Design review of a minibinder against glycerophosphoryl diester phosphodiesterase

The binder covers a surface made of a β-strand, the largely hydrophobic face of a neighbouring helix and sheet, and the loop at the target's N-terminus. The target is glycerophosphoryl diester phosphodiesterase from Enterobacteriaceae, possibly a single domain of it, and the binder has 66 residues. All structures and outcomes here come from computer prediction, not from measurement.

Target sequence: MSNWPYPHVVAHRGGGKLAPENTLAAIDVGARYGHTMIEFDAKLSKDGEIFLLHDDNLERTSNGWGVAGELPWRDLLKVDAGSWYSGEFKGEPLPLLAEVADRCRQHGMMANIEIKPTTAPGR

Starting binder sequence: MIYDLFIEKVTDKKTGKVYYRYYVPELGAAVTSDSNDLSEAERVLDAMNGEPADFRIVSFVEVEVQ

Co-folded model of the target and the binder:
């Protein structure tokens, strides 16, 4: 029997349909709508920084292109991960996991972090 | 600080997929991974804590979900 103590309903990728997925903005929106737990996708940059992104590639949810795990953080930090969703979120960065942790703590939110394998085609 | 760490090896009955859930209620954090690599999960949990921590495994169970 599972001892999983967390709610069955969580904000998928930080904000569901109300903000760009896997961003700090999605955490703020999720908190505003009363979510107590958010799920995120984490992976490594080429140089080992832990940041949030679901896909192997950058193209669906950002203005970047290519396999994210093959880029160093200094290049990933330049990426706009918000404009694809709407102009309201222009300039929203790919967040570091440490930044996500701080923001969840500020809102009193629990987090479920899904580790995306670094050994998929990009690692 | 020493946190209590719970681990579940989960089998999704519909797909047969096996994955691991690591959770620390005291921290309000959980990690899911296809891997049983404890060090990988602890690296994520350290980041969620904001600093390195010690984790004591207090539960390891196998479960099925649908």
């Amino acid at each position: 029997m599972s001892n999983w103590p967390y709610p069955h309903v969580v904000a998928h990728r930080g904000g569901g349909k109300l903000a760009p997925e896997n961003t700090l903005a999605a955490i703020d929106v999720g908190a505003r709508y009363g979510h107590t737990m958010i799920e995120f996708d984490a992976k490594l940059s080429k140089d080992g920084e832990i940041f949030l992104l679901h896909d192997d590639n950058l193209e669906r949810t950002s203005n970047g292109w290519g396999v994210a795990g093959e880029l160093p953080w200094r290049d990933l930090l330049k990426v706009d991960a918000g404009s694809w969703y709407s102009g309201e979120f222009k300039g929203e960065p790919l967040p570091l996991l440490a930044e996500v942790a701080d923001r969840c703590r500020q809102h009193g939110m629990m987090a479920n972090i899904e580790i995306k394998p670094t050994t998929a085609p990009g690692r | 600080m020493i946190y209590d760490l719970f681990i579940e090896k989960v089998t999704d009955k519909k797909t047969g997929k096996v994955y691991y859930r690591y959770y620390v209620p005291e921290l309000g954090a959980a990690v899911t991974s296809d891997s049983n690599d404890l060090s990988e999960a602890e690296r994520v949990l350290d980041a969620m804590n904001g600093e390195p921590a010690d984790f004591r495994i207090v539960s390891f169970v196998e479960v099925e979900v649908q």

At the start, the binder's third strand pairs with the target strand running from Ala111 to Ile115. Its helix lies against the target's Ile50, Leu97, Ala101, Ile113 and Ile115, while its other strands meet the target loop from Ser2 to Tyr6. Every replacement is in the binder, and each variant is built on and compared with the baseline, the best design up to that point.

Should Ala30 to Ser be adopted, the target is predicted to be held about as tightly. This third-strand residue keeps its backbone hydrogen bonds with the target's Ala111 and Ile113 and still touches Trp4 and Tyr6. Simple contact with the target's Asn112 becomes a hydrogen bond, apparently an even trade. The baseline keeps Ala.

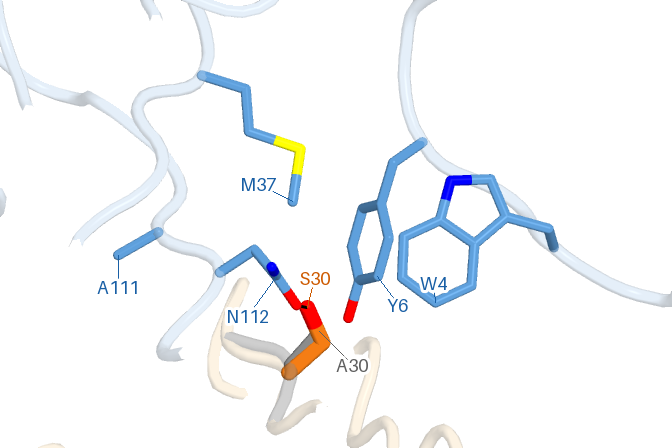
Ala30 to Ser, with the old side chain gray, the new one orange and the target's residues, including Trp4, Tyr6 and Asn112, blue. Throughout, dashed lines are the polar contacts of just the one model drawn; a bond that most other predictions lack is treated as absent in the text.

Arg21 to Ser, in the second strand, is neutral for predicted binding. Arg hydrogen-bonds to the target's Ser2 and lies against Trp4, whereas Ser reaches neither. The binder's Glu8 also lets go of Ser2, and its Ala29 of Tyr6, so these links seem to contribute little here. The baseline is unchanged.

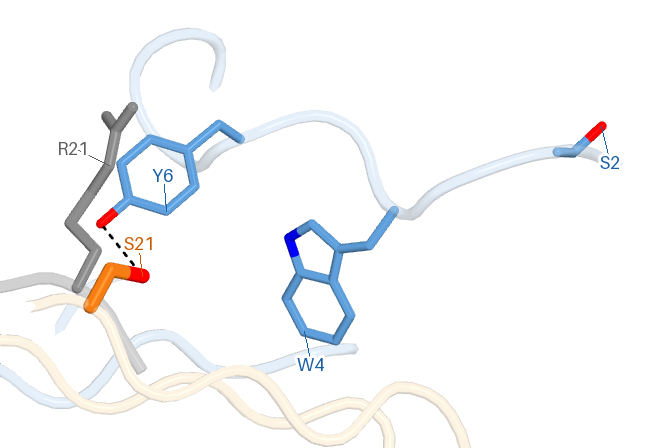
Arg21 to Ser, shown with the target's Ser2, Trp4 and Tyr6.

Carrying Ser59 to Thr, the modelled complex appears as stable as the baseline. Either side chain, on the fifth strand, only grazes the target's Asn3, so the added methyl group probably has little to engage. Ser stays.

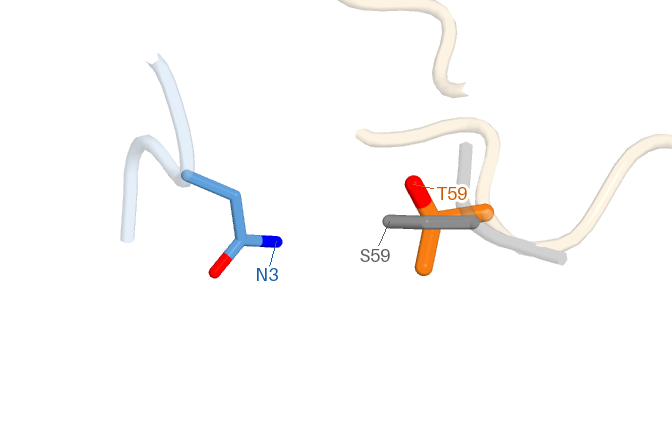
Ser59 to Thr beside the target's Asn3.

With Val63 to Leu, also on the fifth strand, predicted binding holds. Leu extends the contact with the target's Ser2 to Met1, and the binder's Thr32 gains a hydrogen bond to the target's Asn112. Chain ends are often mobile, which may be why reaching Met1 earns nothing. Val stays.

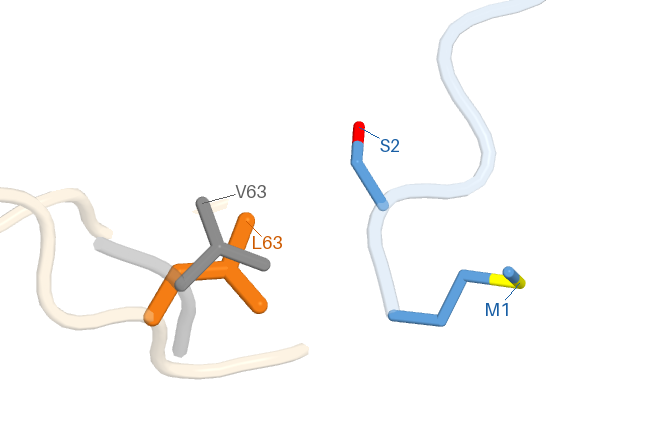
Val63 to Leu with the target's Met1 and Ser2.

The binder with Arg43 to Tyr and Asn49 to Leu, both in the helix, is predicted to underperform the baseline. Tyr touches the target's Ile50 as Arg does, while Leu loses Asn's faint contact with the target's Arg105. Thr32 again bonds to the target's Asn112, but the binder's Ala47 leaves Leu97 and its Arg21 loses the bond to Ser2. The helix may sit less well, though neither replacement can be singled out. Both are dropped.

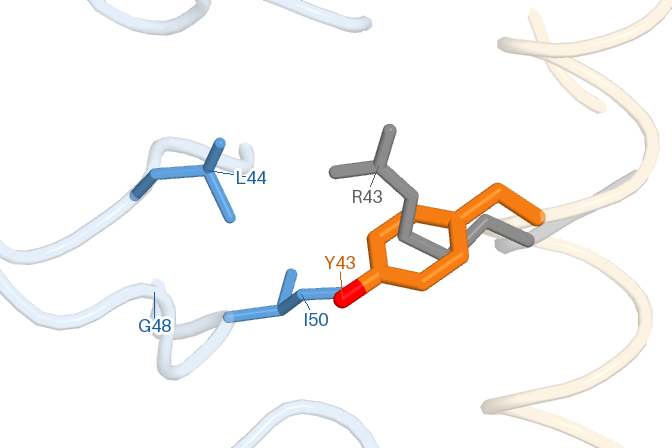
Arg43 to Tyr near the target's Leu44, Gly48 and Ile50.

Should Met48 to Trp be adopted, the target is expected to be held more tightly. From the binder's helix, Met touches the target's Leu97, Ala101 and Ile113. Trp keeps these and the backbone hydrogen bond to Arg105, and also reaches the target's Phe40, Val100, Cys104 and Ala111. The broad indole ring probably fills a hydrophobic pocket between helix and sheet that Met only partly occupies. That seems to outweigh the binder's Val44 and Ala47 losing touch with the target's Leu97. This variant becomes the baseline.

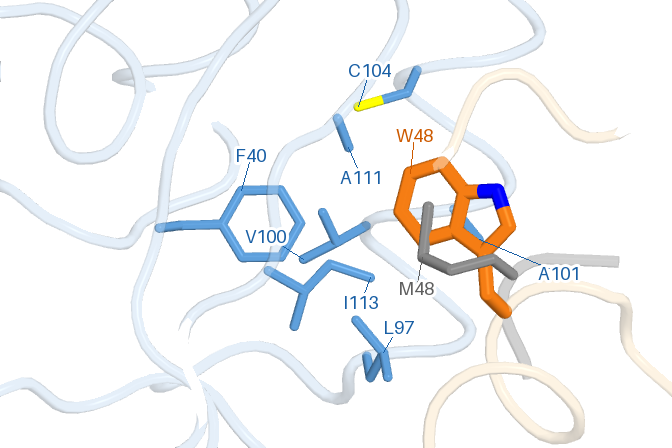
Met48 to Trp among the target's Phe40, Leu97, Val100, Ala101, Cys104, Ala111 and Ile113.

Tyr23 to Leu, in the second strand, is a gain for predicted binding. Tyr lies along the target loop from Asn3 to Tyr6 and hydrogen-bonds to its backbone, while Leu touches only Trp4 and Tyr6. Next door, however, the binder's Val24 gains a backbone hydrogen bond to the target's Tyr6, and Pro25 meets the target's Pro5. Thr32 also bonds to the target's Asn112. The smaller side chain may let the loop settle closer to the strand. Leu joins the baseline.

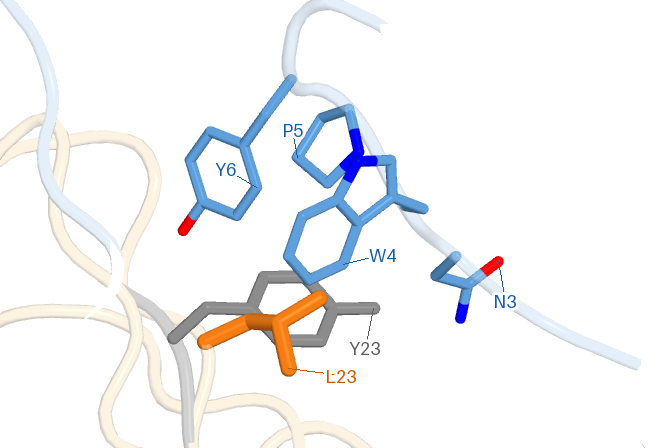
Tyr23 to Leu against the target's Asn3, Trp4, Pro5 and Tyr6.

Carrying Glu8 to Ile and Gly28 to Ala, the modelled complex appears less stable than the baseline. On the first strand, Ile loses Glu's hydrogen bonds to the target's Ser2 and Asn3. On the third, Ala keeps the pairing with the target's Ala111 and adds contact with Met110. The binder's Arg21, Val24 and Pro25 lose their respective contacts with the target's Trp4, Tyr6 and Pro5, suggesting a displaced loop. Either replacement could be responsible, and neither is kept.

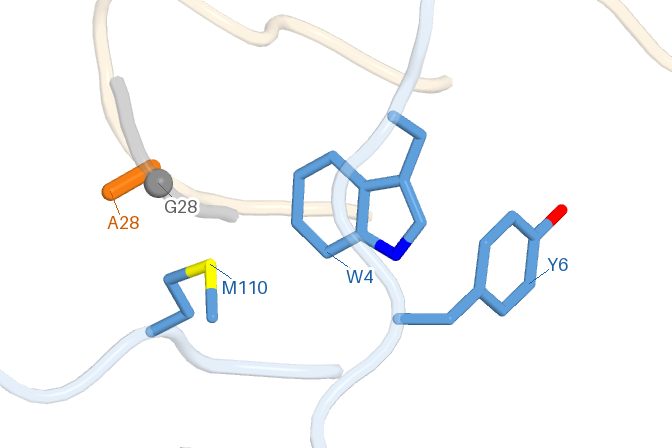
Gly28 to Ala with the target's Trp4, Tyr6 and Met110.

With Ala29 to Ser and Thr32 to Ile, both in the third strand, predicted binding worsens. Ser retains the backbone hydrogen bond to the target's Tyr6. Ile preserves the strand pairing but, lacking a hydroxyl, can only rest against the target's Asn112 where Thr hydrogen-bonds to it. That lost bond or a poor fit for Ser could explain the result. The baseline stands.

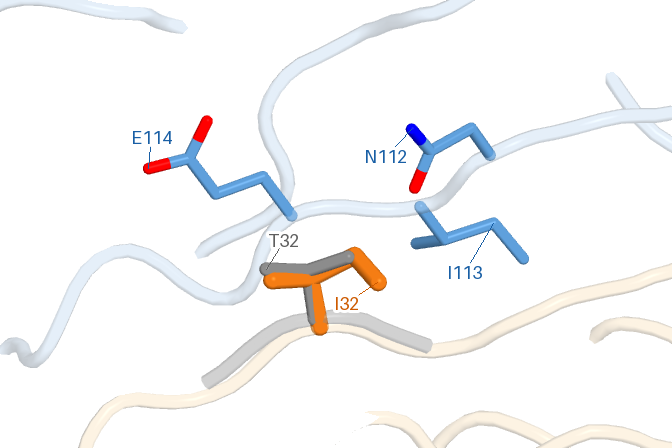
Thr32 to Ile beside the target's Asn112, Ile113 and Glu114.

The binder with Ala29 to Arg is predicted to fall far below the baseline. The backbone hydrogen bond to the target's Tyr6 disappears, and the new positive charge sits near the target's Arg105. The binder's Leu23 and Pro25 also lose the target's Tyr6 and Pro5. A long side chain probably does not fit here, and repulsion may add to the cost. Ala stays.

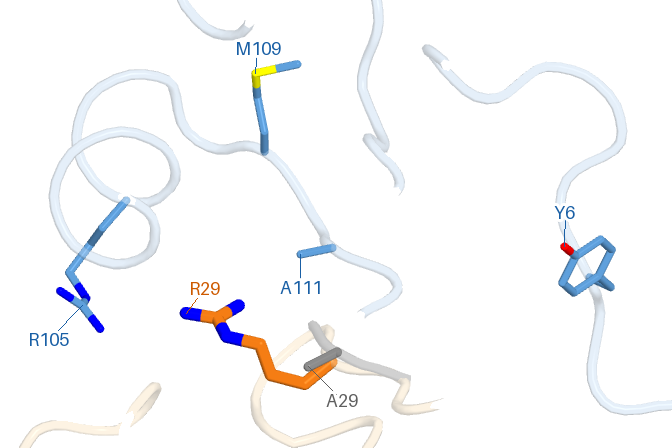
Ala29 to Arg with the target's Tyr6, Arg105, Met109 and Ala111.

Should Val61 to Ile be adopted, the computed hold on the target will be about the same. Val, on the fifth strand, has no lasting contact with the target, and Ile merely brushes its Met1 and Ser2, apparently too lightly to matter. The baseline keeps Val.

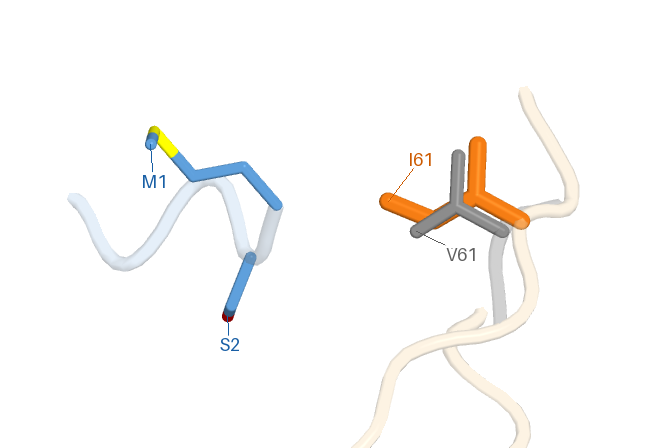
Val61 to Ile near the target's Met1 and Ser2.

Glu40 to Leu together with Val44 to Met, both in the helix, is a gain for predicted binding. Leu touches the target's Ile115 as Glu does, but without bringing a charge to that nonpolar side chain. Val contacts the target's Ile113 and Ile115, and the longer Met also reaches Ala42, Ile50 and Leu97. Fuller coverage of this hydrophobic patch is a plausible reason, but the credit belongs to the pair. Both enter the baseline.

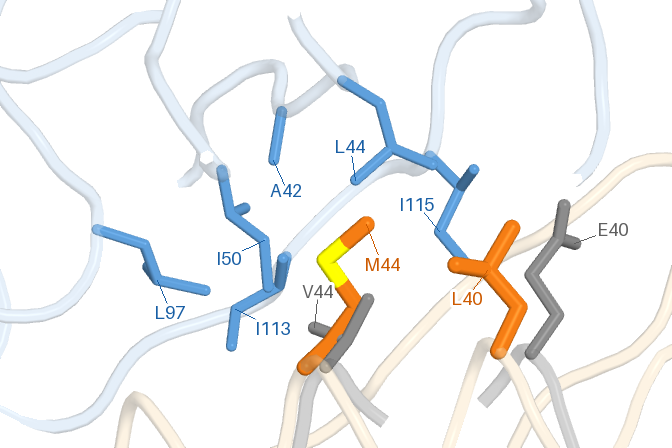
Val44 to Met and Glu40 to Leu with the target's Ala42, Leu44, Ile50, Leu97, Ile113 and Ile115.

Carrying Glu8 to Arg and Met44 to Ile, the modelled complex appears as stable as the baseline. Arg exchanges Glu's contact with the target's Ser2 for hydrogen bonds to Met1 and Asn3. Ile gives up the target's Ala42 but covers the rest of Met's patch. Both positions may be tolerant, or the effects may cancel. Neither replacement is kept.

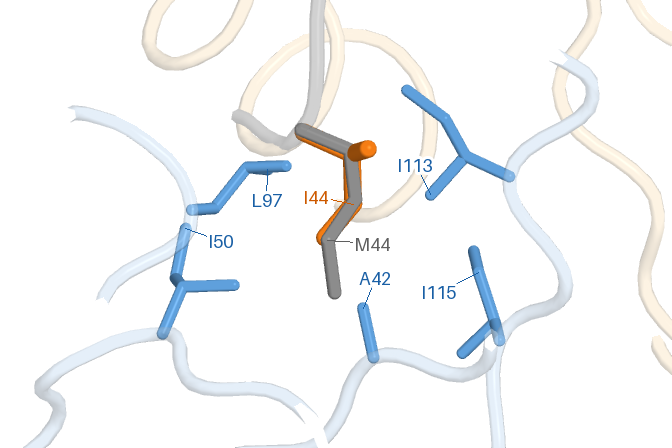
Met44 to Ile among the target's Ala42, Ile50, Leu97, Ile113 and Ile115.

With Thr32 to Pro, predicted binding worsens. Pro has neither a backbone NH nor a hydroxyl, and the hydrogen bonds to the target's Ile113 backbone and to Asn112 both vanish, although the one with Ile115 survives. Its ring touches the target's Asn112, Ile113 and Glu114, which seems a poor substitute for those bonds. Thr stays.

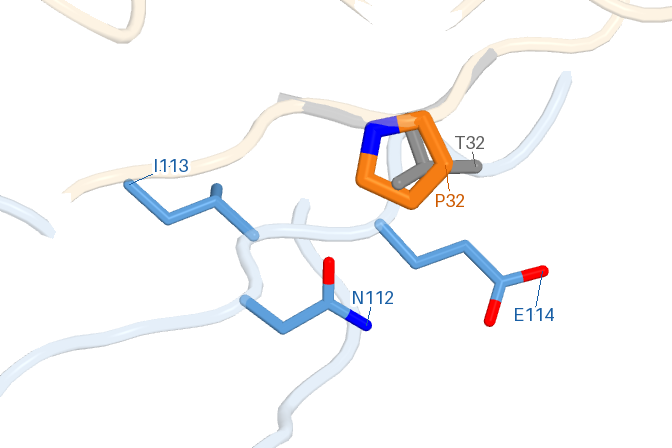
Thr32 to Pro along the target's Asn112, Ile113 and Glu114.

The binder with Met44 to Tyr is predicted to match the baseline. Tyr covers the target's Ala42, Ile50, Leu97 and Ile115 but misses Ile113, while the binder's Trp48 regains contact with the target's Leu97 and Val100. The patch seems to accept nonpolar surface in several shapes. Met stays.

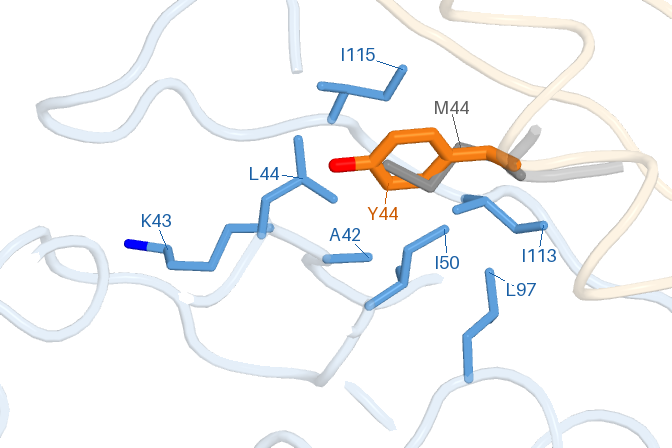
Met44 to Tyr with the target's Ala42, Ile50, Leu97, Ile113 and Ile115.

Should Glu8 to Val and Leu40 to Lys be adopted, the target is expected to be held about as tightly. Val loses Glu's contact with the target's Ser2 and only skims Asn3. Lys still lies against the target's Ile115, perhaps through the hydrocarbon part of its side chain, so position 40 does not appear to need an uncharged residue. The baseline is unchanged.

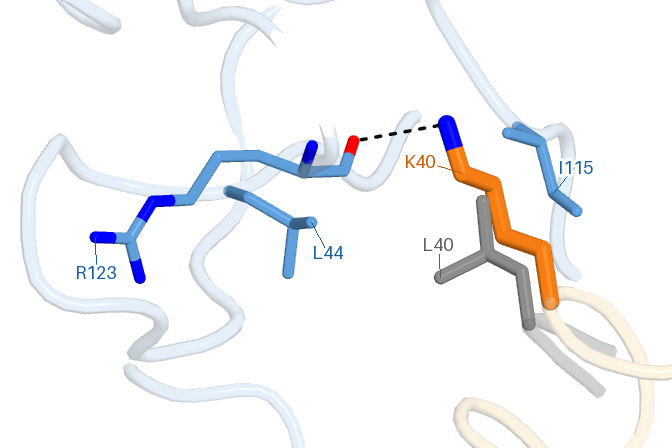
Leu40 to Lys near the target's Leu44, Ile115 and Arg123.

Arg43 to Lys together with Gly50 to Phe is a loss for predicted binding. In this baseline, Arg43 hydrogen-bonds to the backbone of the target's Gly48, whereas Lys instead touches the target's Ile50. Phe, in the loop after the binder's helix, spreads over the target's Ala98, Ala101, Asp102 and Arg105, where Gly only grazes Arg105. The lost bond or the loss of glycine's backbone freedom may outweigh the added surface. Both replacements are dropped.

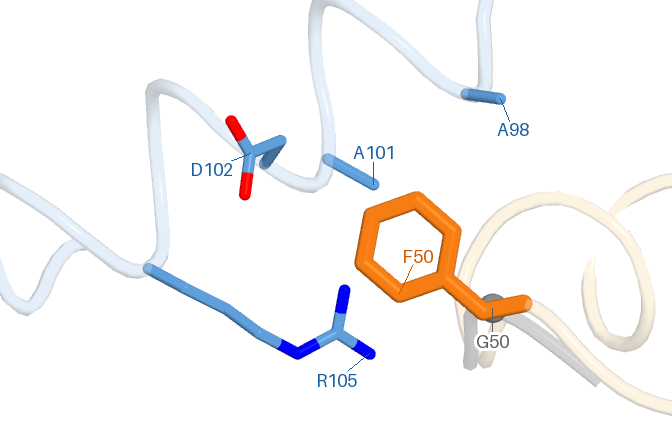
Gly50 to Phe against the target's Ala98, Ala101, Asp102 and Arg105.

Carrying Ala29 to Asn, the modelled complex appears far less stable than the baseline. Asn keeps the backbone hydrogen bond to the target's Tyr6 and adds a bond to the backbone of Ala111, so the contacts do not explain the loss. Since Asn is neutral, charge cannot be the whole problem at this position. Taken with the Arg and Ser variants, the result suggests a tight site that dislikes larger or more polar side chains. Ala stays.

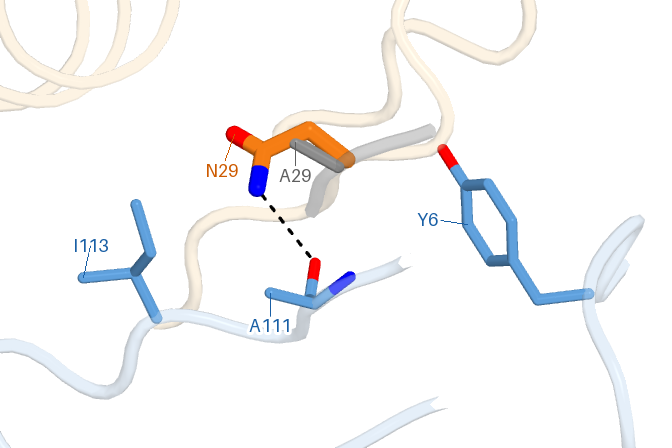
Ala29 to Asn with the target's Tyr6, Ala111 and Ile113.

The best design overall carries Tyr23 to Leu, Glu40 to Leu, Val44 to Met and Met48 to Trp. It is predicted to bind far better than the starting design, and its interface is modelled with confidence.

Final binder sequence: MIYDLFIEKVTDKKTGKVYYRYLVPELGAAVTSDSNDLSLAERMLDAWNGEPADFRIVSFVEVEVQ

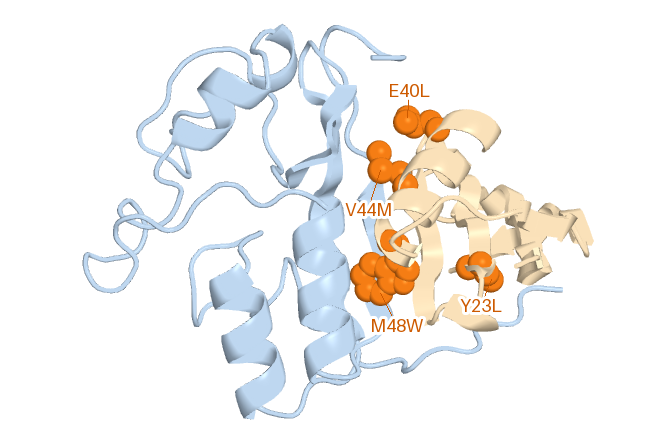
The whole final complex, with the target pale blue, the binder pale orange and the side chains that differ from the start as orange spheres.

Against this target, the predictions favor a binder that pairs binder positions 28 to 32 with the target's Ala111 to Ile115 and covers the hydrophobic surface alongside. They favor Trp at binder position 48, in the pocket lined by the target's Phe40, Ala101, Cys104 and Ile113. At position 44, Met or Tyr, and probably Ile, suits the patch around the target's Ile50, Leu97 and Ile115, with Leu or Lys nearby at position 40. Against the target's Trp4 and Tyr6, they prefer Leu to Tyr at position 23. In the paired strand they favor Ala at position 29, Ala or Ser at 30, and Thr at 32, where it can bond to the target's Asn112.

The predictions argue most strongly against Arg or Asn at binder position 29, and also against Pro at 32. The binder's Gly28, Arg43, Asn49 and Gly50 are safest left alone, though each was changed only as part of a pair. Extra contacts with the first few residues of the target bring no predicted benefit.